Mutating a nanobody against a bacterial ADP-ribosylation/crystallin J1 protein

Target sequence: METTRLYRPVGLKEMELIAETGYTEFPPRLDWQPIFYPVTNQQYAEQIAFEWNTVDEFSGFIGIVTAFEVKTAFLEKYEVQNVGDKSHNELWVPSEDLMEFNSNIYNGIELVNVFFTARSFISSNVELKHKLDSFRK

Starting nanobody: DVQLQESGGGLVQAGGSLRLSCAASGSISSALGRGWWRQAPGKEREFVARIFHGSLNFLADSVKGRFTISIDSAENTLALQMNRLKPEDTAVYYCFADGRNPYWGQGTQVTVSS

Predicted complex (target, then binder):
């Protein structure tokens, strides 16, 4: 089976919801989030996490970079969208596709980087808190 | 269905400025990416600018420092401020909003004379 590695920057609440699924699924989009935006490279995800999630109160002032594998055949229905320089590549997955998107994630969702600030919220999920703290420098 | 309508195009001398506006037929979430693409005669449509989360701006290298993208949430309009225009900026400019397939406006002509 061929898979494609994708990335997604998330805030604390979204990460807690992911953890509640056993690190297997992204949560349903909120009413004001009609599009799910996975990105194709880690640097772009890190840029969003560092520049946006760390200053966003809804995110809990913390940027968490996730990585996951998706069946390549499933992704053929989505066009890669370049929205900046060469590294700014993303997919536009409508919120109504997310259940099917989740069913095509292979081997779960991994944390690959975390950006903390002095204002960062702390998770009440003990296991997740330990994972996040392992990224502190 | 979202319908997008551009305005503000026209003829301008090189070095001049124009401001494009894009009105949407309904409310568009600030989490949804919106932006501008352009197409010059005989060329493929190219990315110009995108705003995401109402504040994250992405610009093509060819327009960085000259163009500014913004959203007026009170009027639900997307704007593109184009300064120091060059003849190579001549194109039809299209407003878009994200989706499985992008929603596109009908386009507005920008012509920059030397």
């Amino acid at each position: 089976m061929e898979t494609t590695r994708l990335y997604r920057p998330v805030g604390l609440k979204e990460m807690e919801l992911i953890a509640e699924t056993g690190y297997t699924e992204f949560p349903p989009r909120l009413d004001w989030q009609p599009i799910f935006y996975p990105v194709t490279n880690q640097q772009y995800a890190e840029q969003i996490a560092f520049e946006w999630n760390t200053v966003d109160e809804f995110s809990g002032f913390i940027g968490i970079v996730t990585a996951f594998e998706v069946k390549t055949a499933f992704l053929e229905k989505y066009e890669v969208q370049n929205v900046g320089d060469k590294s700014h590549n993303e997919l536009w997955v409508p919120s109504e596709d997310l259940m099917e998107f989740n069913s095509n994630i292979y081997n779960g969702i991994e944390l690959v980087n975390v950006f903390f600030t002095a204002r960062s919220f702390i998770s009440s999920n003990v296991e997740l808190k330990h994972k996040l703290d392992s990224f502190r420098k | 269905d979202v319908q997008l309508q551009e305005s503000g195009g026209g003829l301008v001398q090189a070095g001049g400025s124009l401001r494009l506006s894009c009105a949407a037929s309904g409310s568009i979430s600030s989490a949804l990416g919106r932006g501008w693409w352009r197409q010059a005669p005989g060329k493929e449509r190219e990315f110009v600018a995108r705003i995401f989360h109402g504040s994250l701006n992405f610009l093509a290298d060819s327009v960085k420092g000259r163009f500014t993208i913004s959203i007026d949430s009170a009027e639900n309009t997307l704007a593109l401020q184009m300064n120091r225009l060059k003849p190579e900026d001549t194109a039809v400019y299209y407003c878009f909003a994200d989706g499985r397939n992008p929603y596109w406006g009908q386009g507005t002509q920008v012509t920059v004379s030397s």

The site on the target combines a helical patch (Y44, Q47, I48, E51 and W52) with loops that include residues 29 to 37 and 82 to 92. The nanobody meets it with all three CDR loops and part of its framework. Numbering runs sequentially along each chain, not by an antibody scheme.

All structures here are computed, as is every verdict on whether binding goes up, goes down or holds. Each step mutates the working design, the best one so far, and is compared with it.

Step 1. What does L32F do in CDR1?

Result: The variant ranks worse and is dropped. Binder L32 rests against target P34 and I35, whereas phenylalanine only grazes target W32 and P34. Binder S29 also stops packing against target W32. The rigid ring probably fits this loop less well than leucine.

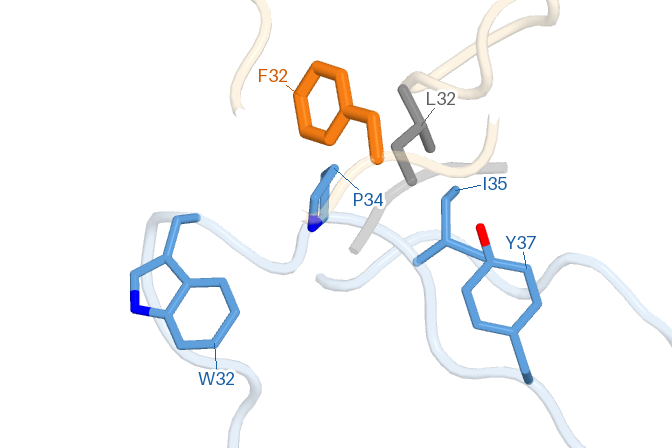
L32F near target W32, P34, I35 and Y37, with the old side chain gray, the new one orange and target residues blue. In every panel, a dashed line is a polar contact in that particular model; the description keeps to bonds found in a majority of the models.

Step 2. How does G33N, also in CDR1, fare?

Result: It is predicted to strengthen binding greatly and becomes the working design. Glycine's backbone hydrogen bond to target Y37 goes, and asparagine only brushes target P34 and Y37. Elsewhere, binder R50 gains a hydrogen bond to target Y44, binder F52 meets target I48, and binder W37 meets target V83, while binder S29 and A31 leave target W32. The benefit may come from this resettling of the interface.

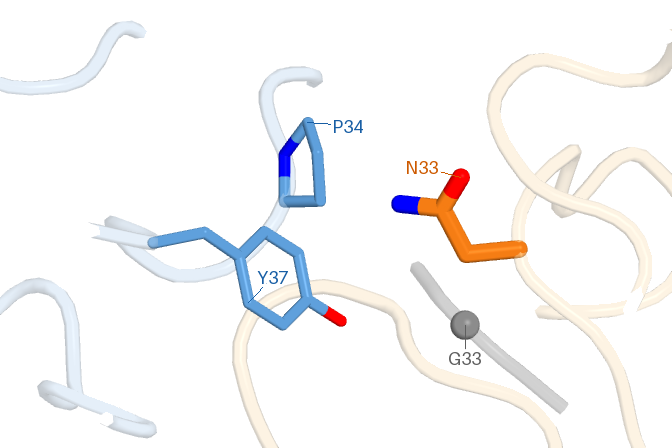
G33N beside target P34 and Y37.

Step 3. What follows from G99L in CDR3?

Result: This design outperforms the working design in silico and replaces it. Leucine gives up glycine's backbone hydrogen bond to target I35 and lies only loosely near target W32 and P34. However, binder N33 now hydrogen-bonds to target Y37, and both N33 and binder L32 press against that ring. Some contacts with target V83 and W92 lapse, so better seating of CDR1 is the likelier source of the gain.

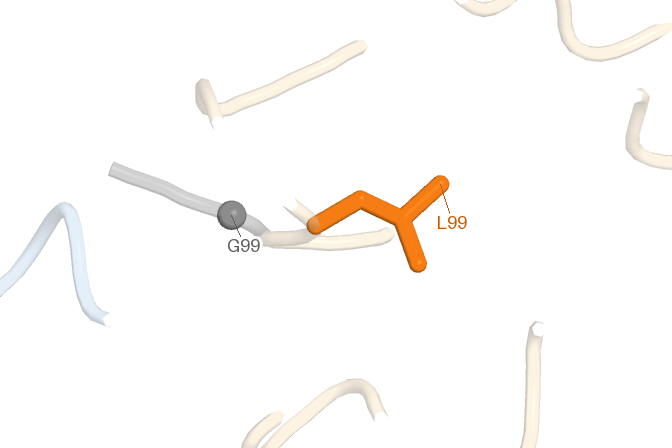
G99L, with no target residue near enough to be drawn.

Step 4. What happens with L56Y in CDR2?

Result: The variant is expected to be a much weaker binder and is set aside. Binder L56 lies against target I48, E51 and W52. Tyrosine hydrogen-bonds to target Q47 and E51 but leaves I48 and W52, and binder F52 loses target Y37 and I48. The new polar bonds apparently cannot repay the lost hydrophobic contact.

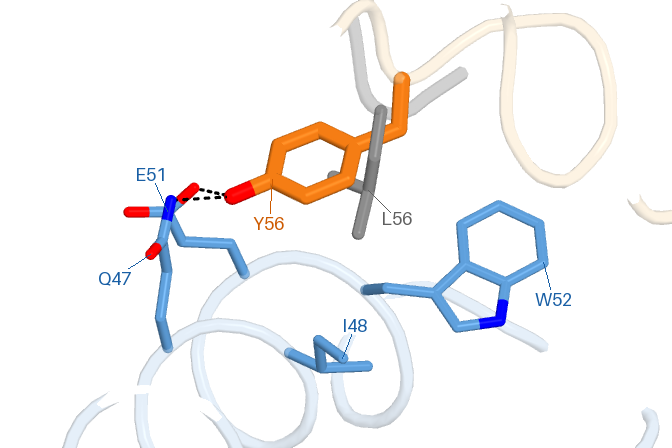
L56Y among target Q47, I48, E51 and W52.

Step 5. How does R50I in CDR2 compare?

Result: It ranks far worse, so arginine stays. Binder R50 forms a salt bridge with target E90, hydrogen-bonds to target Y44 and leans on target V83. Isoleucine is short and uncharged and can supply neither polar interaction. The variant cannot be placed reliably on the target, which suggests that R50 is an anchor.

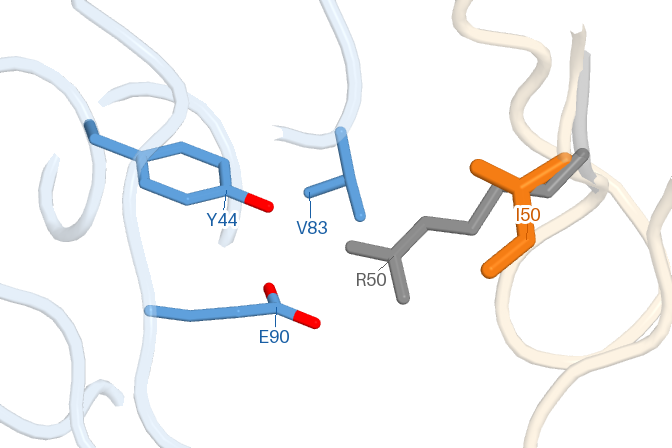
R50I overlaid on the working design's pose, with target Y44, V83 and E90.

Step 6. What does L56M do in CDR2?

Result: Predicted binding is about the same, and leucine is retained. Methionine keeps the contacts with target I48, E51 and W52 and also reaches target Q47. A flexible hydrophobic chain seems to serve this helical patch as well as leucine does.

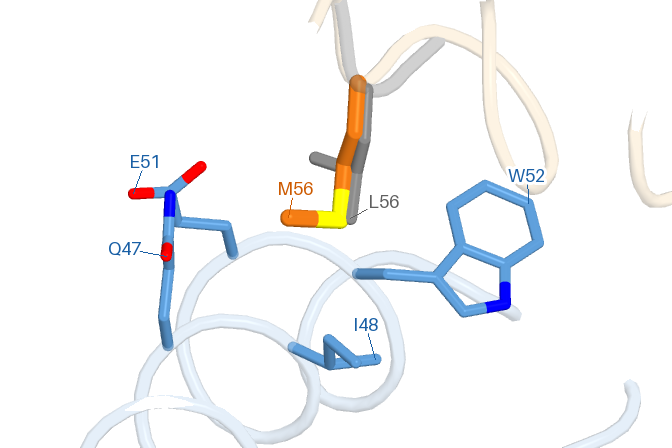
L56M among target Q47, I48, E51 and W52.

Step 7. What is the effect of L59G in CDR2?

Result: It underperforms by a wide margin in silico and is discarded. Binder L59 has only glancing contact with target G84 and D85, yet with glycine the nanobody settles in a different position. Binder F47 loses target G84, F52 loses target I48, and L32 loses target Y37, though new contacts form along target residues 33 to 35. Leucine may support the nanobody's own shape, which flexible glycine would loosen.

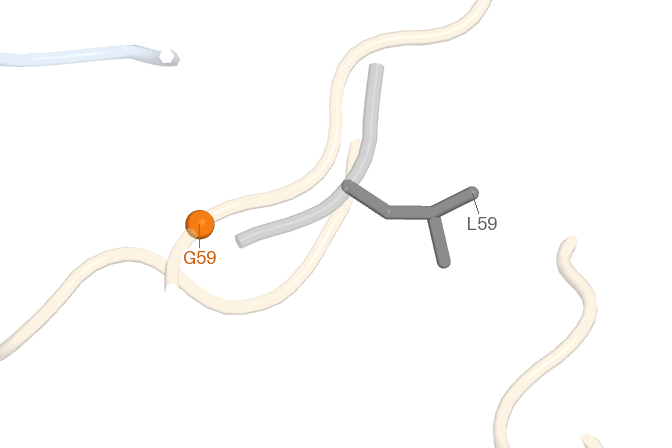
L59G, with the old binder laid onto the new pose and no target residue near enough to be drawn.

Step 8. How does L32A+D98L, in CDR1 and CDR3, fare?

Result: The pair is predicted to weaken binding sharply and is not kept. Alanine loses binder L32's contact with target Y37 and finds no lasting partner. Leucine at 98 touches target I35, Y37 and W92 but cannot make aspartate's hydrogen bond to Y37. Binder N33 lets go of Y37 too. Losing these bonds plausibly outweighs a new salt bridge between binder K64 and target D85, but neither mutation can be blamed alone.

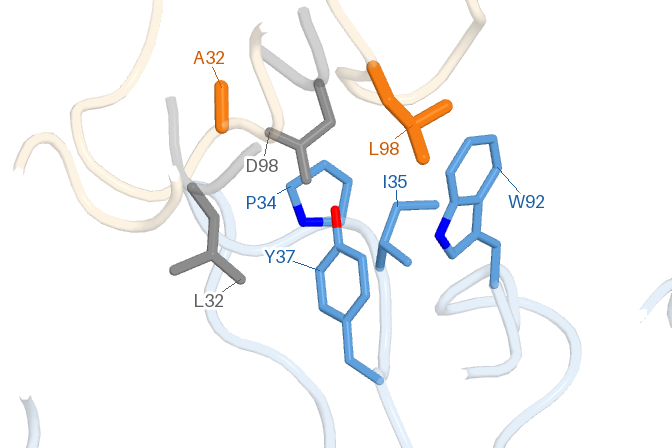
L32A+D98L with target P34, I35, Y37 and W92.

Step 9. What comes of F58L in CDR2?

Result: The variant ranks worse, and phenylalanine stays. Leucine keeps binder F58's contacts with target Y44 and H88 and adds target V83. Nearby, though, binder L56 slips from target I48, E51 and W52 toward Q47. The cost may therefore lie in disturbing a neighbour.

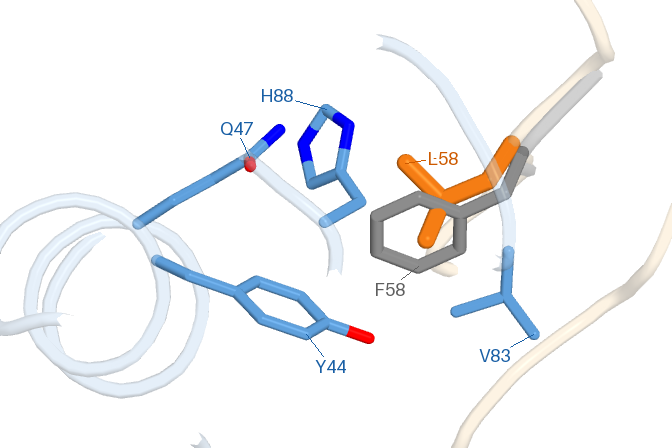
F58L with target Y44, Q47, V83 and H88.

Step 10. What does N33Y+R50P do across CDR1 and CDR2?

Result: This variant is expected to be a far weaker binder and is dropped. No dependable complex is predicted. Tyrosine puts a large ring where binder N33 bonds to target Y37, and proline removes binder R50's links to target Y44 and E90. Since replacing R50 alone was very costly in step 5, this says little about tyrosine itself.

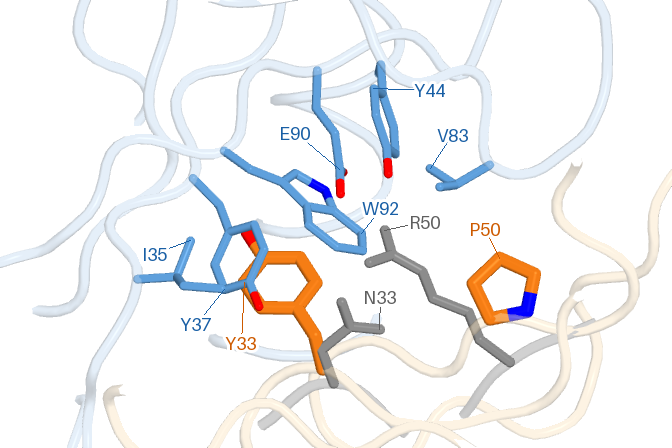
N33Y+R50P overlaid on the working design's pose, with target I35, Y37, Y44, V83, E90 and W92.

Step 11. How does L56W+D98V, in CDR2 and CDR3, compare?

Result: It ranks far worse and is not carried forward. The binding position is too uncertain to read new contacts. Tryptophan may be too bulky against target I48, E51 and W52, and valine cannot replace binder D98's hydrogen bond to target Y37. Either or both could be responsible.

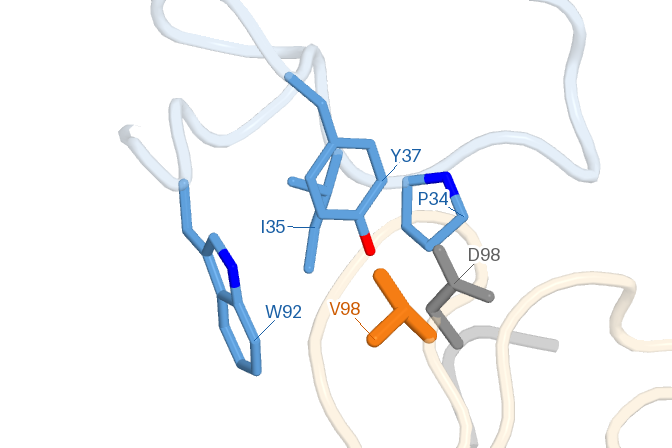
D98V overlaid on the working design's pose, with target P34, I35, Y37 and W92.

Step 12. What happens with L32E+R100Q, in CDR1 and CDR3?

Result: The pair is predicted to strengthen binding and becomes the working design. Binder position 32 trades its contact with target Y37 for a salt bridge to target R29 and contact with target Q33. Glutamine at 100, like arginine before it, only skims target D31, W32 and P34. Binder H53 loses a hydrogen bond to target W52. The salt bridge is an appealing explanation, but neither mutation is tested alone.

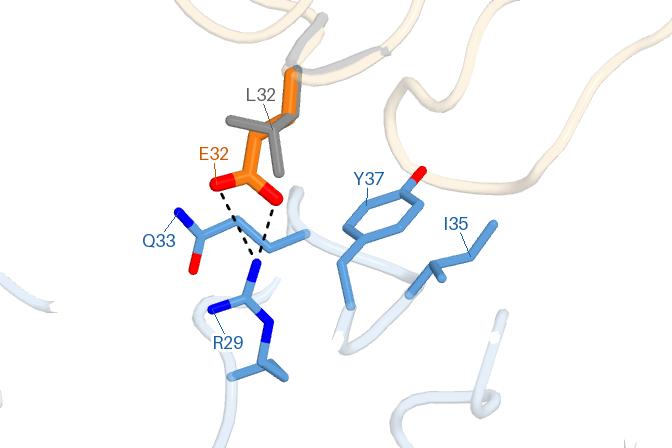
L32E with target R29, Q33, I35 and Y37.

Step 13. What does N101D do in CDR3?

Result: The ranking is essentially unchanged, so asparagine remains. Both side chains make only slight contact with target P34, and the added negative charge finds no partner on the target.

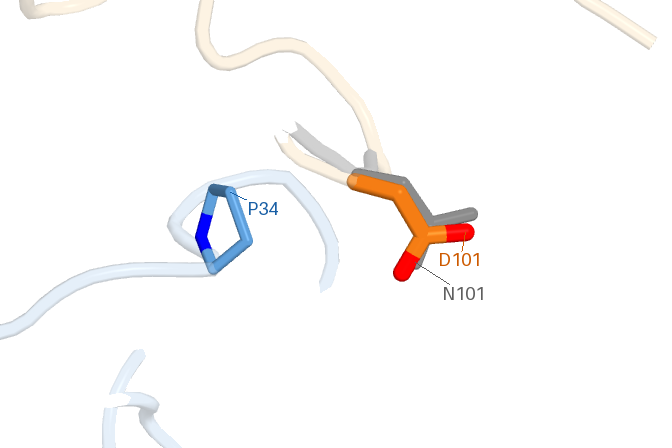
N101D near target P34.

Step 14. How does R50T in CDR2 fare?

Result: It underperforms heavily in silico and is rejected. As with isoleucine, no trustworthy placement emerges. Threonine is polar, but it lacks the charge for target E90 and probably the reach for target Y44. Polarity alone does not appear to substitute for arginine.

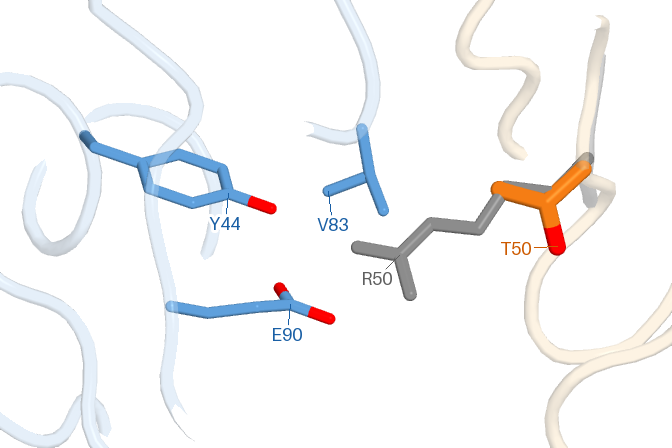
R50T overlaid on the working design's pose, with target Y44, V83 and E90.

Step 15. What is the effect of S55F in CDR2?

Result: Binding is predicted to hold roughly level, and serine is kept. Binder S55 hardly reaches target W52, while phenylalanine lies against both W52 and target V55. The contacts do not explain why this extra hydrophobic surface brings no gain.

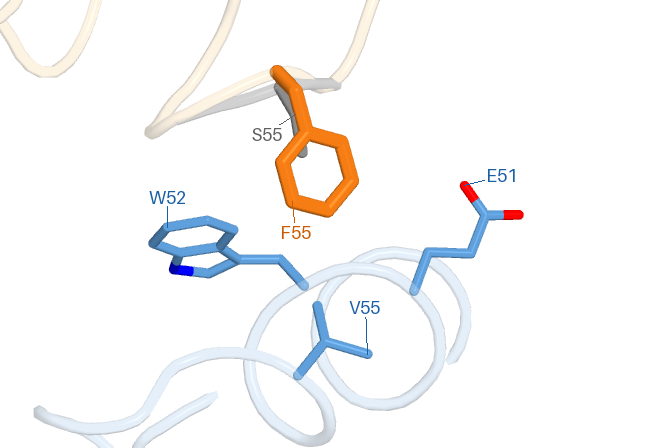
S55F near target E51, W52 and V55.

Step 16. What follows from F52T in CDR2?

Result: The variant is expected to be a weaker binder and is set aside. Binder F52 spans target Y37 and I48, whereas threonine holds no consistent contact. Binder E32 also moves from target Q33 to Y37. The large ring probably fills a space between loop and helix that a small polar group leaves open.

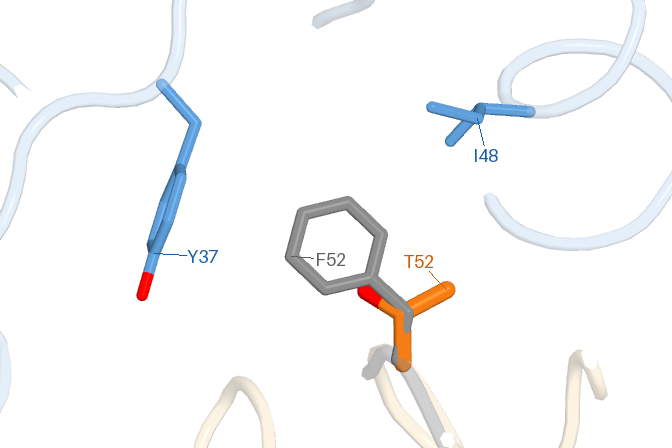
F52T with target Y37 and I48.

Step 17. How does F58M in CDR2 compare?

Result: It ranks about level, and the working design stands. Methionine touches target Y44, V83 and H88, as leucine did in step 9, but binder L56 keeps its contacts. An aromatic ring thus seems optional here, and a longer, more adaptable chain may stand in for it better than branched leucine.

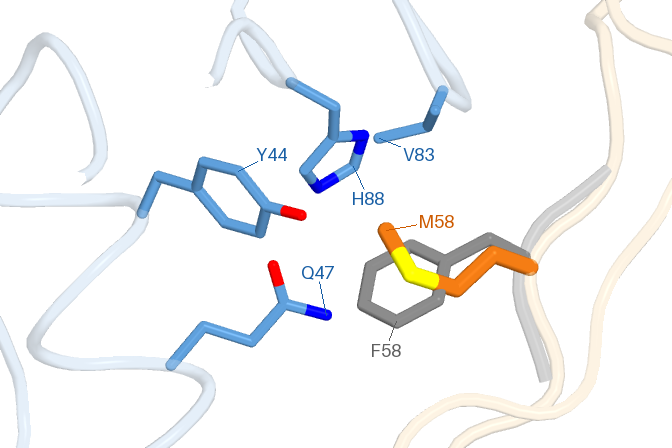
F58M with target Y44, Q47, V83 and H88.

Step 18. What does N33L do in CDR1?

Result: It is predicted to weaken binding greatly, so asparagine stays. Leucine contacts target Y37 and W92 but cannot hydrogen-bond to Y37. Binder R50 loses its salt bridge to target E90, bonding to the backbone of target V83, and binder F52 leaves Y37. As the two side chains are similar in size, asparagine's polar group is probably what helps organize this region.

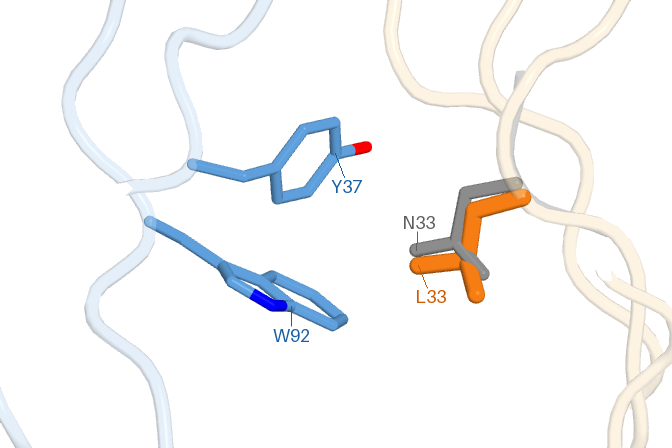
N33L beside target Y37 and W92.

The best design overall is the one from step 12. It carries L32E+G33N+G99L+R100Q and ranks far better than the starting nanobody, with a confidently predicted interface.

Final nanobody: DVQLQESGGGLVQAGGSLRLSCAASGSISSAENRGWWRQAPGKEREFVARIFHGSLNFLADSVKGRFTISIDSAENTLALQMNRLKPEDTAVYYCFADLQNPYWGQGTQVTVSS

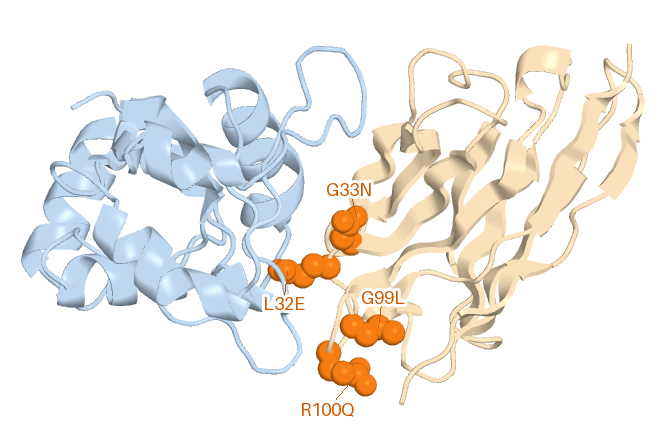
The whole final complex, with the target pale blue, the binder pale orange and side chains that differ from the start shown as orange spheres.

The predictions favor a polar centre flanked by hydrophobic contacts. Binder position 50 calls for arginine, which links target E90, Y44 and V83. Target Y37 is best served by hydrogen bonds from binder N33 and D98, although D98 is only ever changed alongside another residue. Around these, the models prefer a large ring at binder 52 for target Y37 and I48, leucine or methionine at 56 for target I48, E51 and W52, and phenylalanine or methionine at 58 for target Y44 and H88. Binder F47 against target V83 and G84, and binder W37 and F96 against target W92, add further contact but are untested.

At the edge, the predictions favor glutamate at binder 32, facing target R29, together with glutamine at 100. Leucine beats glycine at both 59 and 99 despite little direct contact, while the changes tried at 55 and 101 make little difference. They argue against replacing R50, putting leucine at 33 or 58, shrinking F52, or placing aromatic rings at 32 or 56. An added contact is no sure gain on this target, especially when it displaces those of neighbouring residues.